Interviewer: The target is a DNA-binding GntR family transcriptional regulator from Actinomycetes: MSVDSDGPEPIYRQIAAVITGRIADGTYAPNRLVPSEAAVCEEFGVSRRTARSAYQVLAEQGLVVTAPGKGTYVAPRQGSSKGKEH

The starting nanobody, numbered sequentially: QVQLVETGGGLVQPGGSLRLSCAASGFTFSKSDMGWARQVPGKGLEWVSYIEVDGTTRYQDSVKGRFTISRDNAKSTVYLQMNSLKPEDTAVYYCATISSEDSDGEPTLSWGQGTQVTVSS

In silico complex, binder last:
Amino acid sequence: MSVDSDGPEPIYRQIAAVITGRIADGTYAPNRLVPSEAAVCEEFGVSRRTARSAYQVLAEQGLVVTAPGKGTYVAPRQGSSKGKEH
Amino acid sequence: QVQLVETGGGLVQPGGSLRLSCAASGFTFSKSDMGWARQVPGKGLEWVSYIEVDGTTRYQDSVKGRFTISRDNAKSTVYLQMNSLKPEDTAVYYCATISSEDSDGEPTLSWGQGTQVTVSS
Repeated sequence: MSVDSDGPEPIYRQIAAVITGRIADGTYAPNRLVPSEAAVCEEFGVSRRTARSAYQVLAEQGLVVTAPGKGTYVAPRQGSSKGKEH
Repeated sequence: QVQLVETGGGLVQPGGSLRLSCAASGFTFSKSDMGWARQVPGKGLEWVSYIEVDGTTRYQDSVKGRFTISRDNAKSTVYLQMNSLKPEDTAVYYCATISSEDSDGEPTLSWGQGTQVTVSS
């Protein structure tokens, strides 16, 4: 998946959408690391500021949490148990 | 299995104090870094404070000088002393840890169910 640097959407929002999709499809599992800012820079060809902005969008949406010095993690899903459908 | 149970939340007036506690089990507490995060209404999840195995502490700028994190390895408990509370500190506070004790050694974030802190007149 790629981003369009010439499109109307800011690049950092496009990156955030890509990473959201990877969280949703299980590529990045709950409670586990997502790629570092440096890895995002390398994958998407963007600046550190742009990668950080993408992760800020995800954090504001409650999808990731950053532990300083330890990385950024997929946030746990809310504490619902499986099988509670009624 | 990792369990983290937060207590000590409540309603407090601006300028007041609360002490949060987090009882931990299911992992080697004395070899794990511990921390607190919070879910602020309308602002998502944010880190608050972190205490490492060696006792080194780190704080988000907005809480420095007001919040103090500490740990008691004998009780497998981490604390957050919150002083000079402000309405913007209103949030659900979660105790958290990152552990690599699973079978493949990958870091895994664990956190509890949270305790509500409300700062209001």

Designer: All structures and outcomes here are computed, so real binding may differ.

Interviewer: What would you expect from T108→I with L109→F in CDR3? T108 hydrogen-bonds to target R32, while L109 meets target Y73 and pairs backbones with N31.

Designer: Weaker binding, likely. The model cannot place this mutant confidently. Lost hydrogen bonding or added bulk could be responsible.

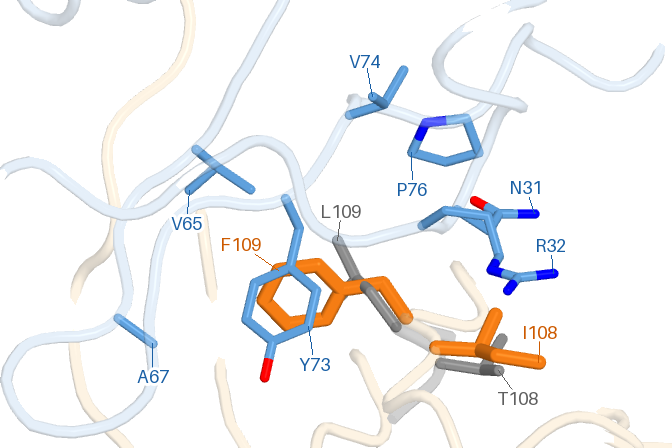
T108→I and L109→F near target N31, R32 and Y73, with old side chains gray, new ones orange and target residues blue. Here and below, any dashes link polar atoms that lie close in one sampled model; some don't hold up in repeat predictions, and the text doesn't count them.

Interviewer: Is the binder improved by Y50→L in CDR2, where tyrosine rests against target K70?

Designer: It appears so in the prediction, making this the reference. Leucine keeps that contact, so perhaps a smaller side chain fits better beside the lysine.

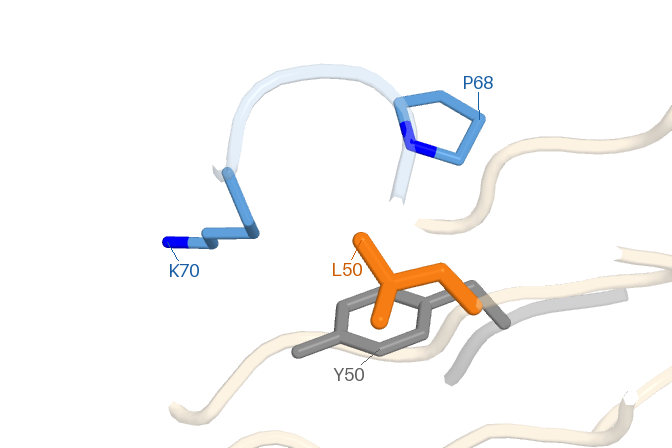
Y50→L beside target P68 and K70.

Interviewer: I only have budget for improvements. Does D33→L qualify? This CDR1 aspartate forms a salt bridge with target K70.

Designer: It doesn't; predicted binding is flat. Leucine lies against K70, while binder L50 loses that contact. Nonpolar contact may compensate for the missing charge pair.

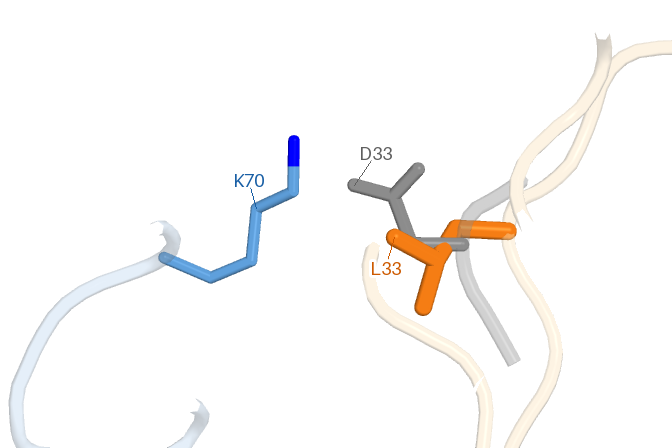
D33→L beside target K70.

Interviewer: Does D33→E with S100→V strengthen or weaken the complex? D33 pairs with target K70; S100 in CDR3 has no stable contact.

Designer: Neither, the model suggests. Glutamate preserves the salt bridge and valine stays uninvolved, so the interface chemistry hardly changes.

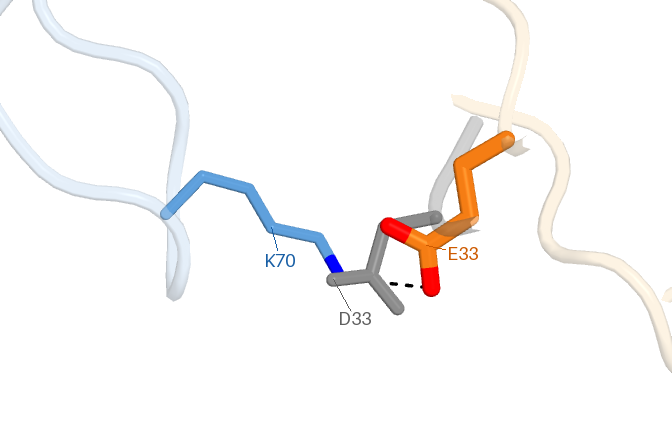
D33→E beside target K70.

Interviewer: What about E106→W with T108→Y? In the reference, both graze target R32, and T108 also brushes N31.

Designer: Expect weaker binding. W106 makes a backbone hydrogen bond with R32 and Y108 leans on it, but binder P107 loses target Y73. The large rings may displace the proline between them.

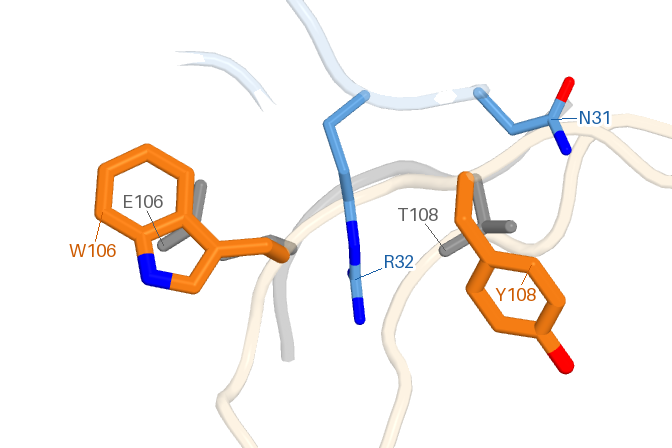
E106→W and T108→Y near target N31 and R32.

Interviewer: Do R58→Y and I98→L improve things? R58 in CDR2 skims target P68; I98 in CDR3 sits against target K70 and Y73.

Designer: Apparently not; modelled binding worsens. Y58 finds no lasting partner, while L98 keeps both. Isoleucine's shape may matter, though neither swap is isolated.

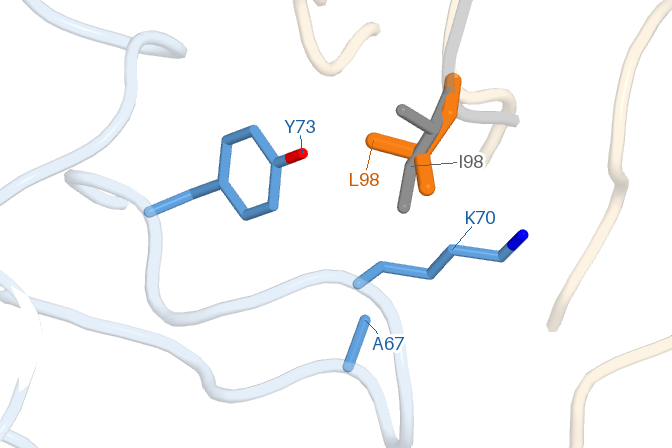
I98→L near target A67, K70 and Y73.

Interviewer: Does L50→P with I98→R earn my budget? Both original residues touch target K70, and I98 also meets Y73.

Designer: It doesn't; predicted binding goes down. Proline loses K70, and arginine keeps its contacts but brings positive charge close to that lysine, probably causing repulsion.

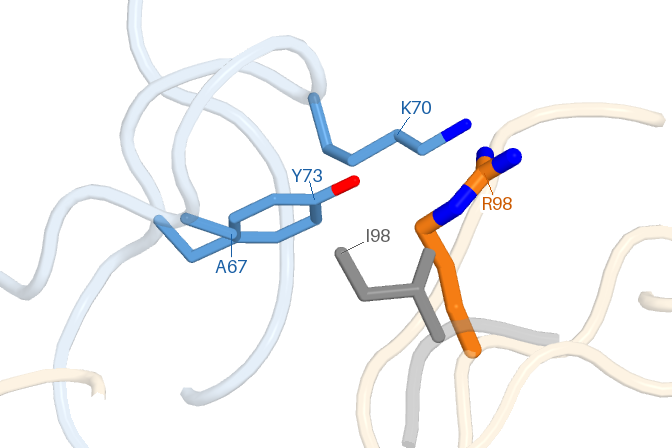
I98→R near target A67, K70 and Y73.

Interviewer: Does L50→I, replacing that leucine against target K70, strengthen or weaken the complex?

Designer: It is predicted to do neither. Isoleucine touches target A67 and P68 instead, apparently an even trade.

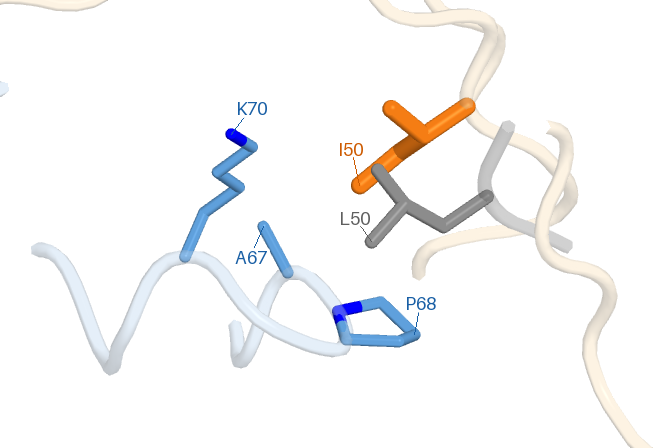
L50→I near target A67, P68 and K70.

Interviewer: What would you expect from T108→G with L109→W? T108 grazes target N31 and R32; L109 engages N31 and Y73.

Designer: Much weaker binding, likely, with no reliable placement. Glycine may loosen the loop, and tryptophan may be too big for leucine's space.

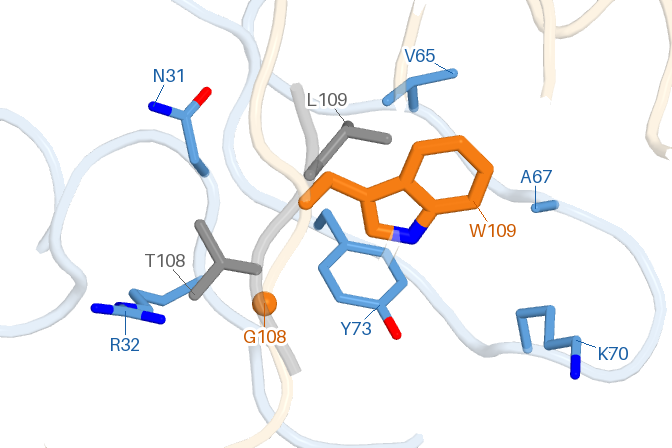
T108→G and L109→W near target N31, R32 and Y73.

Interviewer: Is the binder improved by L50→A with I98→N? The old pair flanks target K70, with I98 also against Y73.

Designer: It appears not; computed binding worsens, and the binding position becomes uncertain. Both swaps remove nonpolar surface, plausibly leaving K70 poorly covered.

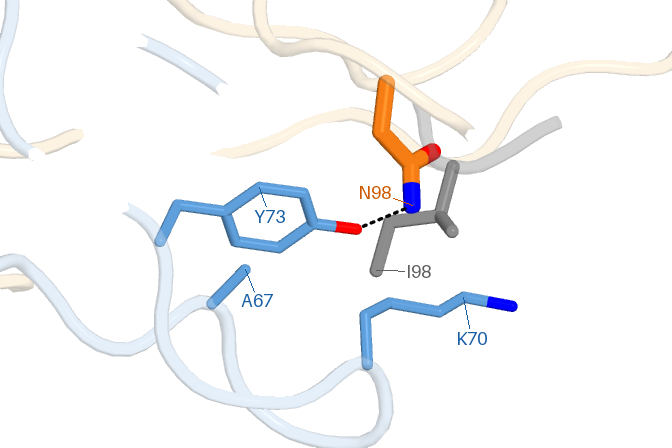
I98→N near target A67, K70 and Y73.

Interviewer: Does R58→Y with L109→I merit the budget? R58 brushes target P68; L109 touches target N31 and Y73.

Designer: It does; predicted binding goes up, and both swaps enter the reference. Y58 now rests on P68, I109 retains Y73 and the backbone bond to N31, and binder W111 hydrogen-bonds to N31. A ring against proline could help, but Y58 also appeared in a mutant predicted to be weaker, so credit is uncertain.

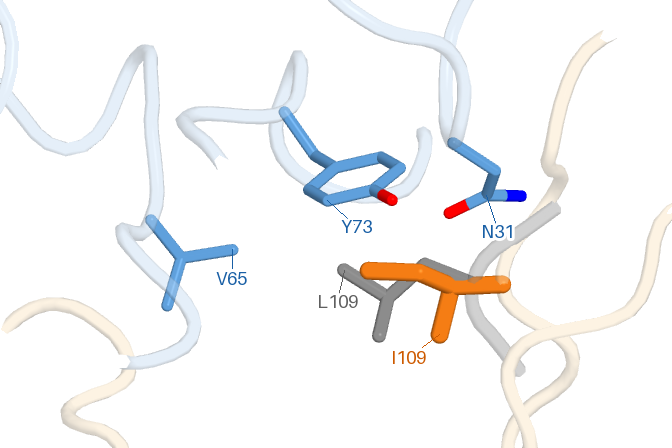
L109→I near target N31, V65 and Y73.

Interviewer: Does L50→H with I109→L strengthen or weaken the complex? L50 contacts target K70; I109 contacts target N31 and Y73.

Designer: Strengthens it, by prediction, giving a new reference. Histidine keeps K70, while L109 adds another hydrogen bond to N31 and reaches target P76. Binder L45 gains a backbone bond with target A59, although W111 loses its bond to N31. The binder seems to settle differently, and either swap could contribute.

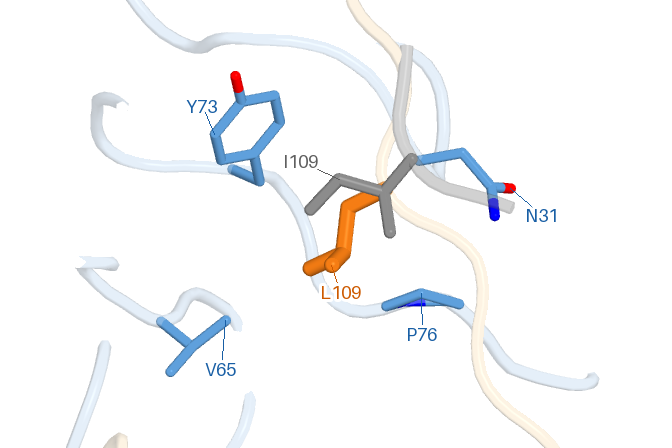
I109→L near target N31, V65, Y73 and P76.

Interviewer: What should I expect from P107→G? This CDR3 proline nestles against target L33 and Y73.

Designer: Expect far weaker binding. Glycine loses L33 and only skims target N31, R32 and Y73. Proline probably supplies both a nonpolar surface and a stiff loop.

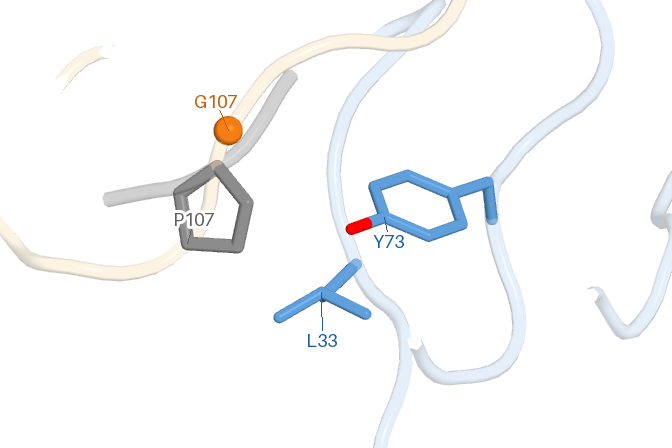
P107→G beside target L33 and Y73.

Interviewer: Is E52→K with P107→Y an improvement? E52 in CDR2 forms a salt bridge with target K70; P107 meets target L33 and Y73.

Designer: It appears not; predicted binding worsens sharply, and no dependable arrangement emerges. Lysine could repel K70, and tyrosine may fit poorly in proline's place.

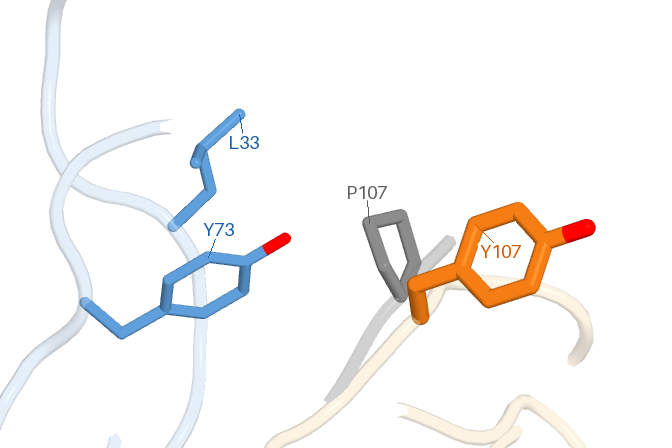
P107→Y beside target L33 and Y73.

Interviewer: Would D33→E with S110→N qualify for my budget? D33 pairs with target K70; S110 in CDR3 lightly touches target N31 and P76.

Designer: It wouldn't; modelled binding is flat. The salt bridge survives and N110 hydrogen-bonds to N31, perhaps merely replacing a bond to water.

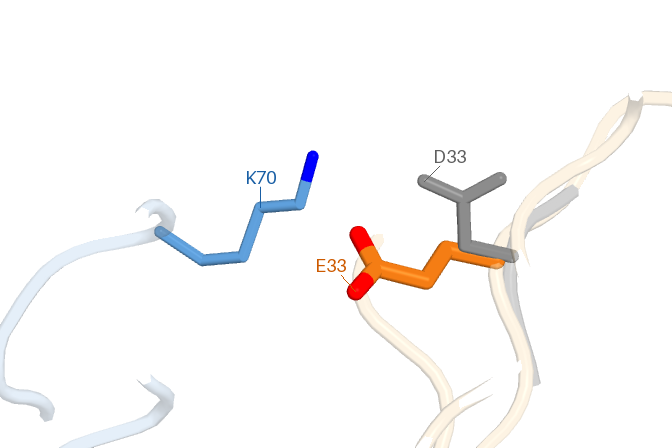
D33→E beside target K70.

Interviewer: Does S32→T with H50→Y strengthen or weaken the complex? S32 in CDR1 has no regular partner; H50 lies against target K70.

Designer: Weakens it greatly, the model predicts. T32 stays uninvolved. Tyrosine touches K70 and hydrogen-bonds to target P68's backbone, but binder E52 loses its salt bridge and L45 its bond to target A59. The larger ring may shift the binder, consistent with the earlier Y50→L result.

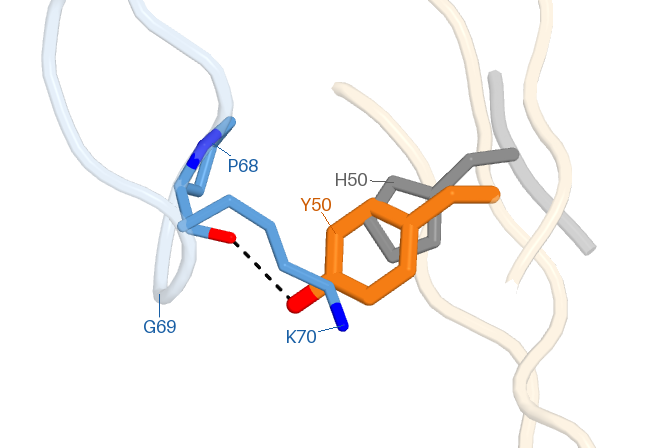
H50→Y near target P68, G69 and K70.

Interviewer: What would D33→P with L109→Y do? D33 pairs with target K70; L109 engages target N31, Y73 and P76.

Designer: Expect much weaker binding, with no trustworthy placement. Proline may distort CDR1. Also, every mutant with an aromatic at 109 has fared poorly, suggesting limited room, though each carried another swap.

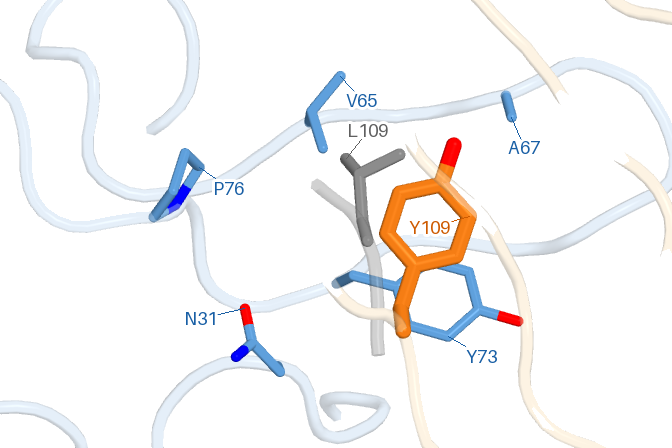
L109→Y near target N31, Y73 and P76.

Interviewer: Is the binder improved by I98→M with T108→L? I98 touches target K70 and Y73; T108 rests on target R32.

Designer: It appears not; predicted binding falls steeply, and the model settles on no clear complex. Both swaps remove branching next to the backbone, which might help shape CDR3.

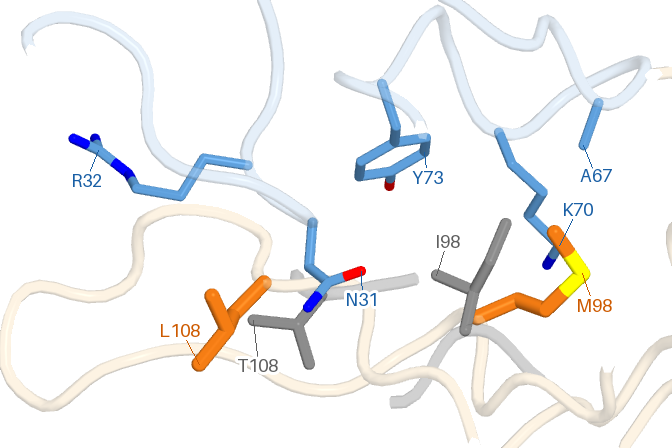
I98→M and T108→L near target R32, K70 and Y73.

Interviewer: Which design comes out best?

Designer: The reference carrying Y50→H and R58→Y, with leucine restored at 109: QVQLVETGGGLVQPGGSLRLSCAASGFTFSKSDMGWARQVPGKGLEWVSHIEVDGTTYYQDSVKGRFTISRDNAKSTVYLQMNSLKPEDTAVYYCATISSEDSDGEPTLSWGQGTQVTVSS

It is predicted to bind far better than the start, with moderate confidence in the interface.

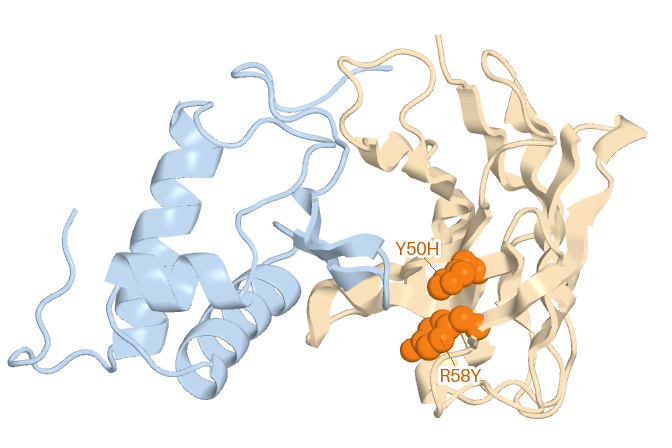
The final complex, with the target pale blue, the binder pale orange and side chains differing from the start as orange spheres.

Interviewer: So what does this target want from a binder?

Designer: The predictions favor P107 against target L33 and Y73, and leucine or isoleucine at 109, bonding through its backbone to target N31. Around target K70, they favor I98, a medium-sized residue such as histidine or leucine at 50, and acidic E52; position 33 tolerates aspartate, glutamate or leucine. Binder Y58 covers target P68, D104 and T108 meet target R32, and framework residues L45, W47 and W111 lie against target V65.

They argue most directly against glycine at 107 and tyrosine at 50. From paired swaps, and so less certainly, they also discourage positive charge near K70, aromatics at 109, and replacing I98 or T108.